Biochemist: The target is a bacterial inositol-1-monophosphatase: MNLMEFAIKIAKEAGELTIKEAEKGFKISKKGPRDLVTNADKASEKLIKSAIKKAFPDHGILAEESENDLKEIAKKDFIWIIDPIDGTTNYAHGIPNYSISIAVFATTYSESSKNFEYKGGELIAGVVHAPRLNETFYAAKDQGAFLNGKKIQVSTTKTLQDSVVATGFPYENKEEALPYFEKIVSRAQGIRRFGSAALDLCYLAAGRFDAFWELGLQPWDIAAGALIVQEAGGHLTDLNGAELDLFSKEILASNKHTHQEMIDTLNI

The starting binder is a nanobody: QLQLVESGGGLVQAGGSLRLSCTASGSAFLMGWFRQGPGKEREFVAVIKVASGKTYYVDSVKGRFTISRDNAKNTLYLQMNSLKSEDTAVYYCAAQKLLLLGRYYWGKGTRVTVSS

In silico complex, binder last:
Amino acid sequence: MNLMEFAIKIAKEAGELTIKEAEKGFKISKKGPRDLVTNADKASEKLIKSAIKKAFPDHGILAEESENDLKEIAKKDFIWIIDPIDGTTNYAHGIPNYSISIAVFATTYSESSKNFEYKGGELIAGVVHAPRLNETFYAAKDQGAFLNGKKIQVSTTKTLQDSVVATGFPYENKEEALPYFEKIVSRAQGIRRFGSAALDLCYLAAGRFDAFWELGLQPWDIAAGALIVQEAGGHLTDLNGAELDLFSKEILASNKHTHQEMIDTLNI
Amino acid sequence: QLQLVESGGGLVQAGGSLRLSCTASGSAFLMGWFRQGPGKEREFVAVIKVASGKTYYVDSVKGRFTISRDNAKNTLYLQMNSLKSEDTAVYYCAAQKLLLLGRYYWGKGTRVTVSS
């Protein structure tokens, strides 16, 4: 079982767990949505981390609900980047737009491995699983992007005027985000604010959206979706067109055709 | 942007030695050397993982070339011994940050010519 197939399996298992955790909360009078989300996040993360540690004890893990020692993680040959529930507000409110996001980052170079030649410092596998939508998006480096086994690609929309564009509002940067929203909403065909950055990137990769921007994201919010967008023929930068690293706080993703117009518009 | 500046290239006799240097303007996750010989595509020579110090070499240079790094100076070295005419190339310093999509930053290169 390769790393992508393993990631798909555990993402689906975690997805089933999130559904069961939500059903328990609705049947048992709990303290409220915040308490439900906290338990489900931790349960999902524990399930995923335990499976990885059992199968790959020497791999590193970078996860939302964990303390992360970046110096020790950077020493590992493979790093798993995990968001156990992307879209927690939606999950807490019973809105189906949430996902489990898992990516694998390879740090090794040209190791003897199962027909792969790793060049170091790259994402090699990614999965975004939306259990309530029954959609599993995934990619492996140089293998293309897929939704439920069918190959996907970005749209061919050429102008912002014809584009559906996605975004979100980060907790810390709401005031900084509003000017960007105003500029895009006045020029795009439409804006969508679905509440899951990983799914927004996957919808871009599937050609449902034509661009996506957001501030204040973490590596686990974007890593899997970024690989899926790239493998679907899309493009990713910061809001000024510079290259992203794993810890960039600004992201612009597009079908390539709209990328420069998005940059120009965001920077008016 | 990560900037890379190579030095140390030149003309050397076959069997001789040369040491290349590369200074980086910022932090890198991987650093390494690639080369492009006359009429050839750019090829991997050696890389080092900054955090662990683990090194990798193309087979044709193993035992002759040594990659190393001075962490305090943020400087990468390539010690090239027992040079052969086929080592003639432009040598490029390369580095990666923890990039989402695995792109290298490149220096402008330094020419190494090995005469027989």
């Amino acid at each position: 079982m390769n790393l992508m197939e393993f990631a798909i399996k555990i993402a689906k298992e975690a997805g089933e767990l999130t559904i069961k955790e939500a059903e328990k909360g609705f049947k048992i009078s709990k303290k409220g949505p915040r308490d439900l989300v906290t338990n489900a996040d931790k349960a999902s993360e524990k399930l995923i981390k335990s499976a990885i540690k059992k199968a790959f004890p020497d791999h590193g893990i970078l996860a939302e609900e964990s303390e992360n020692d970046l110096k020790e993680i950077a020493k590992k040959d493979f790093i798993w980047i995990i968001d156990p529930i992307d879209g927690t507000t939606n999950y807490a409110h019973g809105i189906p737009n949430y996902s489990i996001s898992i990516a694998v980052f390879a740090t090794t170079y040209s190791e003897s491995s199962k027909n792969f030649e790793y060049k170091g410092g790259e994402l090699i596998a990614g999965v975004v699983h939306a259990p309530r939508l029954n959609e599993t998006f995934y990619a492996a480096k140089d293998q293309g992007a897929f939704l439920n086994g069918k190959k996907i690609q970005v749209s061919t929309t050429k102008t912002l005027q014809d584009s559906v564009v996605a975004t979100g509002f980060p907790y810390e940067n709401k005031e900084e985000a509003l000017p960007y929203f105003e500029k895009i909403v006045s020029r795009a065909q439409g804006i969508r604010r679905f509440g899951s950055a990983a799914l927004d990137l996957c919808y871009l990769a599937a050609g449902r959206f034509d661009a996506f921007w957001e501030l204040g994201l973490q590596p686990w919010d974007i890593a899997a979706g970024a690989l899926i967008v790239q493998e679907a023929g899309g493009h990713l930068t910061d809001l000024n067109g510079a290259e992203l690293d794993l810890f960039s706080k600004e992201i612009l993703a597009s079908n390539k055709h709209t990328h420069q117009e998005m940059i120009d518009t965001l920077n008016i | 942007q990560l900037q890379l500046v190579e030095s140390g290239g030149g003309l050397v006799q076959a069997g001789g030695s040369l040491r290349l240097s590369c200074t980086a303007s910022g932090s890198a996750f991987l650093m390494g050397w690639f080369r492009q010989g006359p009429g050839k595509e750019r090829e991997f020579v050696a890389v080092i993982k900054v955090a662990s110090g683990k090194t990798y070499y193309v087979d044709s240079v193993k035992g002759r070339f040594t990659i190393s790094r001075d962490n305090a100076k943020n400087t990468l070295y390539l010690q090239m011994n027992s040079l052969k005419s086929e080592d003639t190339a432009v040598y490029y310093c390369a580095a990666q940050k923890l990039l989402l999509l695995g792109r290298y930053y490149w220096g402008k290169g330094t020419r190494v010519t090995v005469s027989s």

How does it sit on the target?

Structural biologist: Every structure and outcome here is predicted rather than measured. Numbering is sequential along each chain, with no antibody scheme. The binder's CDR3 loop lays leucines 98 to 101 against a largely hydrophobic patch, pairing its backbone with target Leu244 and Leu246. Its framework residues Phe44, Val47 and Tyr56 gather around target Tyr109, while its Lys49 and Lys54 form salt bridges with target Asp77.

Biochemist: What does L98S/L100I/L101D/Y104S do?

Structural biologist: It underperforms the starting design in silico, and cannot be placed reliably on the target. Binder Leu98 lay against target Phe105 and Leu246, and binder Leu101 against target Gln230 and Leu236. Polar replacements probably suit that surface poorly, though the four mutations cannot be separated.

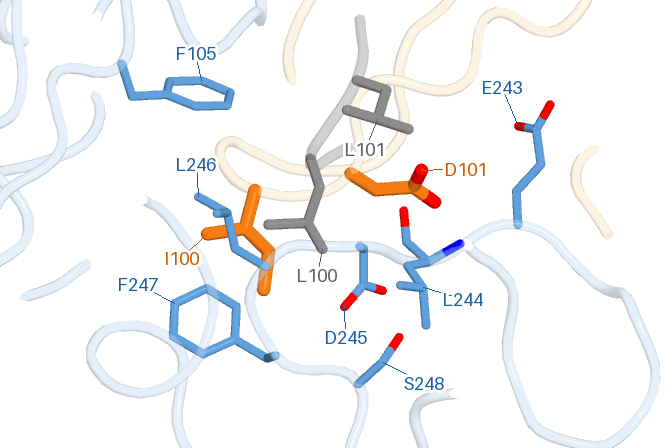
L100I/L101D overlaid on the earlier pose near target Phe105, Leu244 and Leu246, with old side chains gray, new ones orange and target residues blue. These views use one predicted model apiece and draw its polar contacts as dashes; the text counts only contacts that most of the models share.

Biochemist: And K49N/L99F?

Structural biologist: This mutant outperforms the start by a wide margin in silico and becomes the running best. Binder Leu99 touched only target Asp245. Phenylalanine instead reaches a pocket of target Leu62, Ile79, Ile81, Phe105, Leu246 and Phe247, and pairs its backbone with Leu246. Binder Asn49 gives up the lysine's salt bridge and hydrogen-bonds to the backbone of target Ala74. Burying the ring plausibly drives the gain, but neither mutation is tested alone.

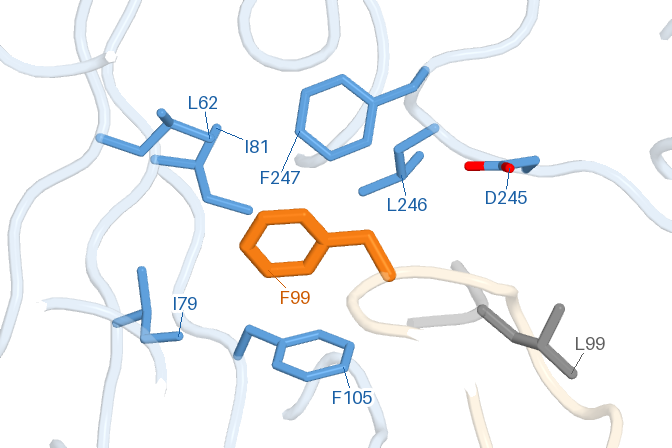
L99F with target Leu62, Ile79, Ile81, Phe105, Leu246 and Phe247.

Biochemist: How does F29V/L30G fare?

Structural biologist: In silico, it underperforms the running best. In the binder's CDR1, Phe29 rested on target Phe105, Thr107 and Gly121, whereas valine only grazes target Ala74. Binder Leu30 met target Gly120, and glycine finds no lasting partner. The smaller residues probably leave this surface uncovered.

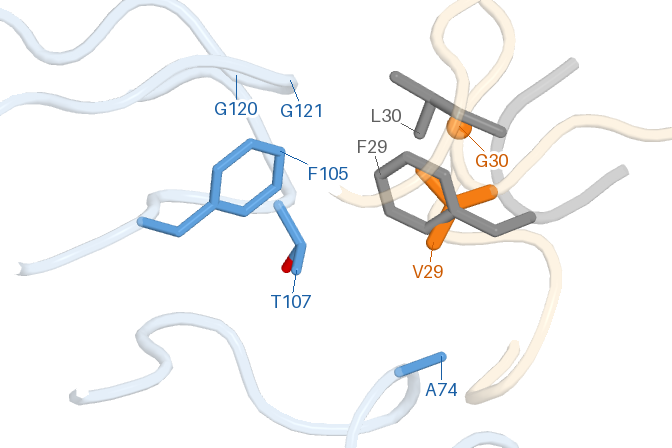
F29V/L30G with target Ala74, Phe105, Thr107, Gly120 and Gly121.

Biochemist: What about L30N/Y56N/L100S/Y104F?

Structural biologist: It outperforms the running best in silico, so all four mutations carry forward. Binder Asn30 trades the leucine's contact for hydrogen bonds to the backbone of target Thr107 and Tyr109. Binder Asn56 also bonds to that tyrosine's backbone, replacing contacts with target Thr108 and Tyr109. Binder Phe104 leans on target Tyr109, where its predecessor skimmed target Gly120. Binder Ser100 makes only glancing contacts where leucine rested on target Asp245. The gain may come from engaging this target loop through both backbone and ring, but no single mutation can take the credit.

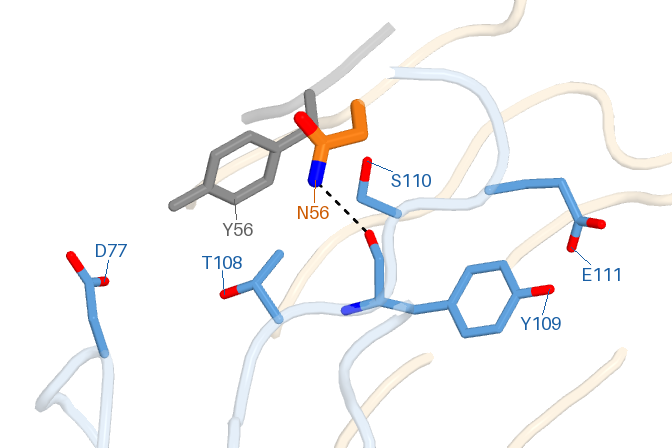
Y56N with target Asp77, Thr108, Tyr109, Ser110 and Glu111.

Biochemist: What happens with F29L?

Structural biologist: The mutant outperforms in silico and takes over as the running best. Binder residue 29 keeps target Thr107 and exchanges target Ala74 for Phe105, while binder Asn56 picks up target Ser110. Leucine may fit the pocket's rim better while remaining hydrophobic.

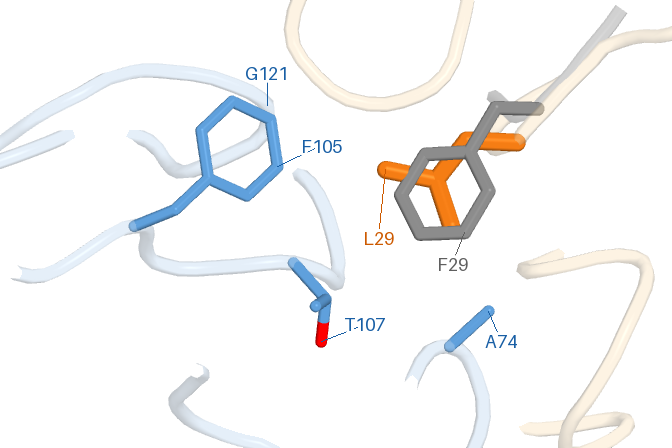
F29L with target Ala74, Phe105, Thr107 and Gly121.

Biochemist: And N49D?

Structural biologist: It underperforms the running best badly in silico. Binder Asn49 sat against target Thr108 and hydrogen-bonded to it, but aspartate hardly reaches it. Binder Asn30 and Phe34 also lose contacts with target Tyr109. The two side chains are similar in size, so the likely problem is the new negative charge or the loss of the amide's hydrogen-bond donor.

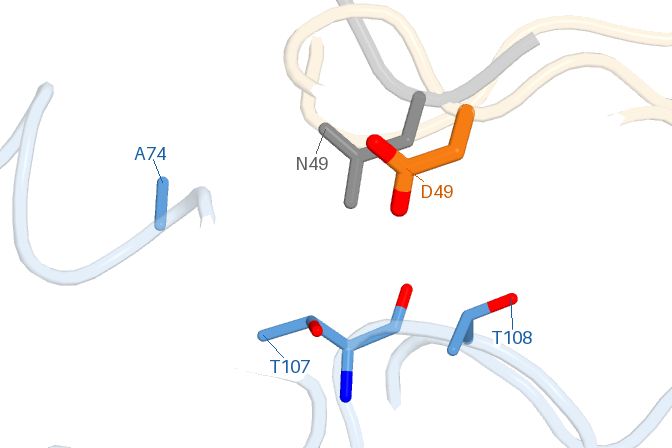
N49D with target Ala74, Thr107 and Thr108.

Biochemist: How about N30G/S52Q?

Structural biologist: In silico, that pair greatly underperforms the running best. Glycine lacks the amide with which binder Asn30 held the target backbone. Binder Gln52 keeps the serine's contact with target Lys75 and adds hydrogen bonds to that residue's backbone and to target Asp77. Yet the nanobody shifts, and its Phe34 and Phe44 leave target Tyr109. The new bonds apparently cannot make up for the loosened loop.

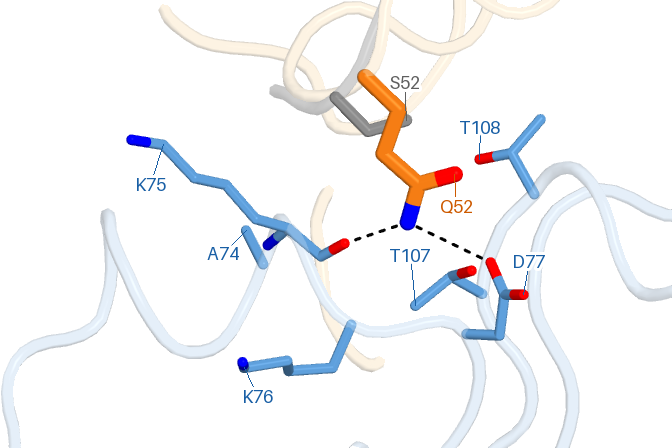
S52Q with target Ala74, Lys75, Lys76 and Asp77.

Biochemist: What does F104V do?

Structural biologist: It underperforms the running best in silico. Binder Phe104 lay against target Tyr109, while valine makes no consistent contact. It is probably too short to reach the ring, and new contacts from binder Leu101 to target Ala226 and Gln230 do not appear to compensate.

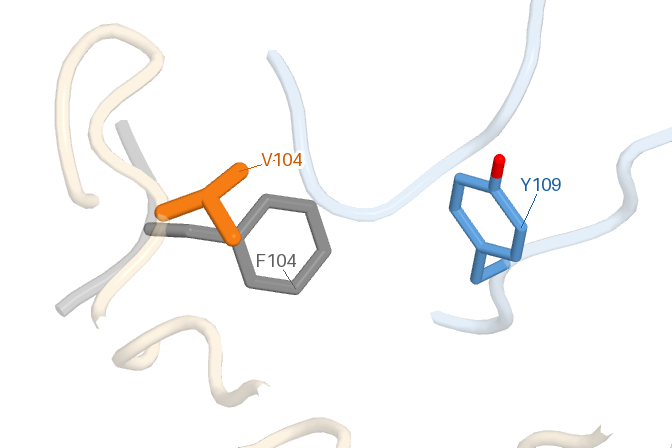
F104V with target Tyr109.

Biochemist: And L29N/A51G/S52D/F104Q?

Structural biologist: This mutant underperforms the running best by a large margin in silico, with no dependable pose. Binder Leu29 and Phe104, which covered target Phe105 and Tyr109 respectively, both turn polar. Binder Ala51 loses the methyl beside target Ala74 and Lys75, and binder Ser52, next to that lysine, becomes charged. Lost nonpolar contact is a reasonable explanation, though the individual effects are unknown.

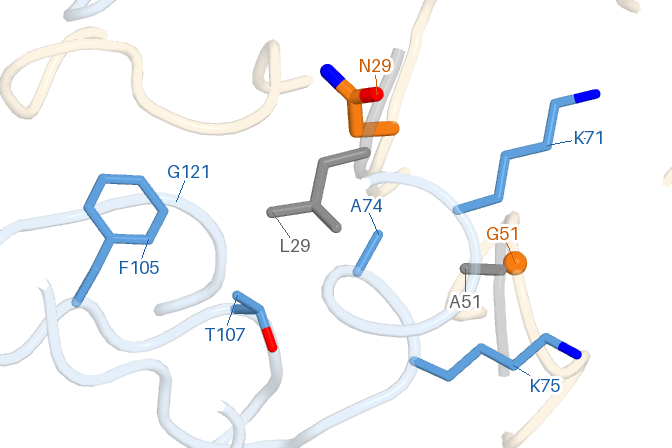
L29N/A51G with target Ala74, Lys75, Phe105 and Thr107.

Biochemist: How does Q96Y/L98W/F99L/S100D compare?

Structural biologist: It heavily underperforms the running best in silico, and its placement is uncertain. Binder Gln96 and Ser100 engaged target Gly121, binder Leu98 touched target Ala74, and binder Phe99 filled the pocket. Removing that ring while adding bulk and charge around it could keep CDR3 from seating.

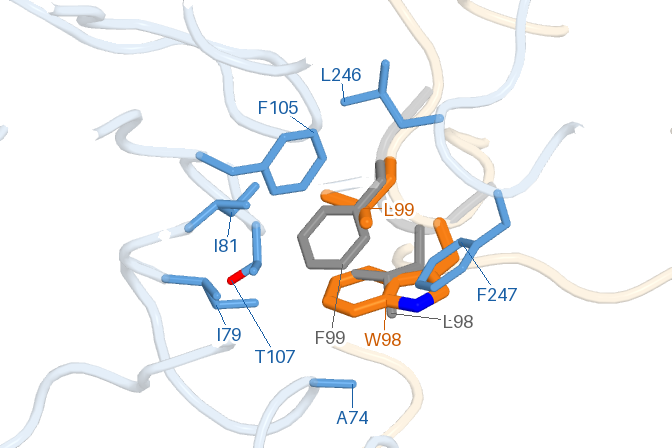
L98W/F99L with target Ala74, Ile79, Ile81, Phe105 and Leu246.

Biochemist: What about N30Y?

Structural biologist: Against the running best, it underperforms severely in silico. Binder Tyr30 retains the hydrogen bond to the backbone of target Thr107, loses the one to target Tyr109 and reaches target Tyr118. The pose moves, taking binder Phe34 and Phe44 off target Tyr109 and binder Leu29 off target Phe105. The large ring seems incompatible with the arrangement that the compact amide supports.

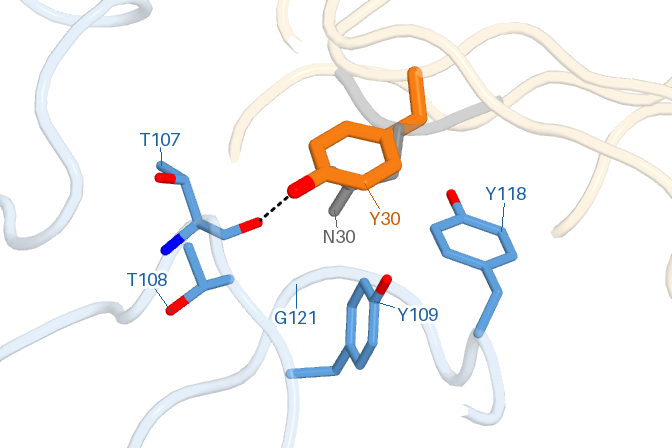
N30Y with target Thr107, Thr108, Tyr109 and Tyr118.

Biochemist: And F99W?

Structural biologist: This mutant underperforms the running best in silico. Binder Trp99 touches the same pocket residues as phenylalanine and keeps the backbone pairing with target Leu246. Elsewhere, binder Asn56 loses target Ser110 and binder Tyr105 gains a hydrogen bond to target Glu243. The contacts do not explain the result, though the larger ring may fit less comfortably.

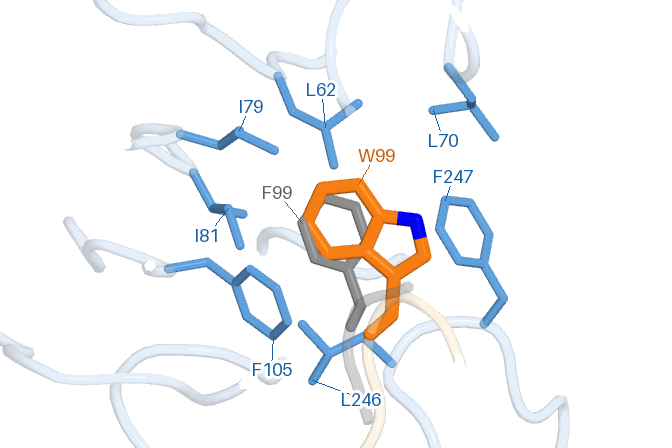
F99W with target Leu62, Ile79, Ile81, Phe105, Leu246 and Phe247.

Biochemist: What happens with L29K/S52T?

Structural biologist: In silico it underperforms the running best by a long way, and no trustworthy pose emerges. Binder Leu29 lay on target Phe105 and Thr107, so lysine would bring a charge to the edge of a hydrophobic pocket. That seems more disruptive than adding a methyl to binder Ser52 beside target Lys75, but either could contribute.

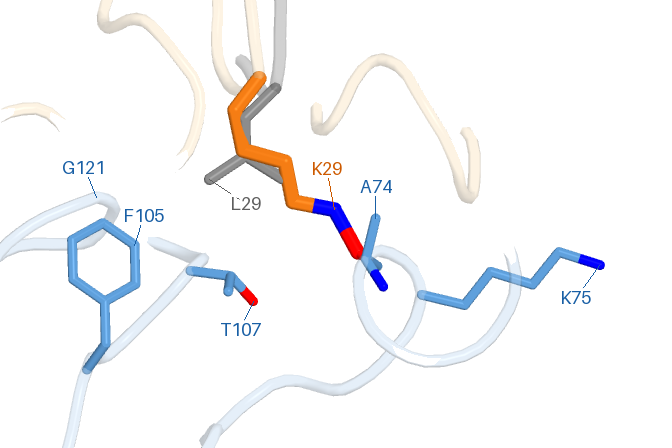
L29K with target Ala74, Lys75, Phe105 and Thr107.

Biochemist: How does S52R/F99Y/S100F/F104L fare?

Structural biologist: It greatly underperforms the running best in silico, and the prediction cannot settle where it sits. Judging from the old contacts, binder Arg52 would approach the like charge of target Lys75, and binder Tyr99 would push a hydroxyl into the nonpolar pocket. Binder Ser100, which bonded to the backbone of target Gly121, becomes bulky, and binder residue 104 loses the ring that met target Tyr109. Any of these might hurt.

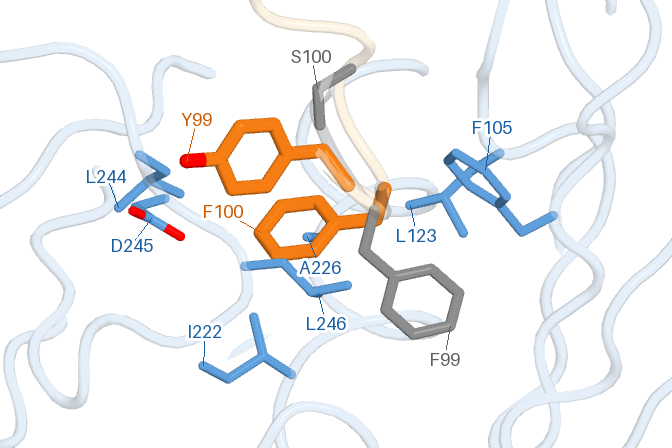
F99Y/S100F with target Phe105, Leu123, Ile222, Leu244 and Leu246.

Biochemist: Which design is best overall?

Structural biologist: The one carrying F29L/L30N/K49N/Y56N/L99F/L100S/Y104F. It far outperforms the start in silico, and its interface is predicted with confidence.

Its sequence is: QLQLVESGGGLVQAGGSLRLSCTASGSALNMGWFRQGPGKEREFVAVINVASGKTNYVDSVKGRFTISRDNAKNTLYLQMNSLKSEDTAVYYCAAQKLFSLGRFYWGKGTRVTVSS

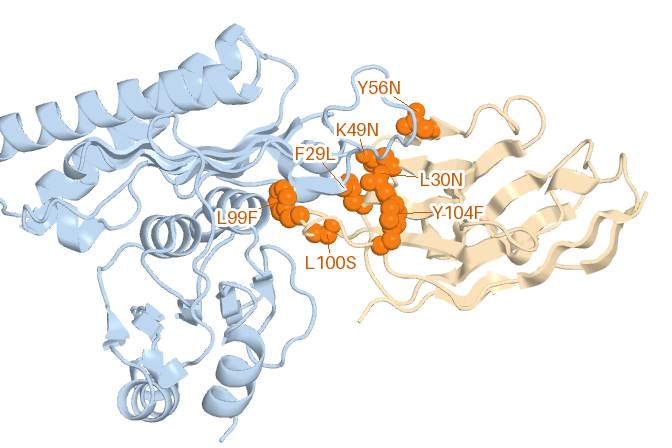
The whole final complex, with the target pale blue, the binder pale orange and side chains that differ from the start as orange spheres.

Biochemist: So what does this target want from a binder?

Structural biologist: The predictions favor holding two neighboring sites. One is the hydrophobic pocket around target Phe105 and Leu246. It is best served by phenylalanine at binder position 99, with its backbone paired to the target's, and by leucine at binder position 29 on the rim.

The other is the target loop from Thr107 to Glu111. There the predictions favor compact, neutral hydrogen-bonding side chains, namely asparagines at binder positions 30, 49 and 56, while binder Phe34, Phe44, Val47 and Phe104 surround target Tyr109. Salt bridges from binder Lys54 and Arg103 to target Asp77 and Glu243 complete the modelled interface, though their contribution is untested.

On the binder, the predictions argue against aspartate at 49, tyrosine at 30, tryptophan at 99 and valine at 104. More tentatively, since the evidence comes from combined mutations, they also disfavor glycine at 30, small or polar residues at 29, and leucine or tyrosine at 99.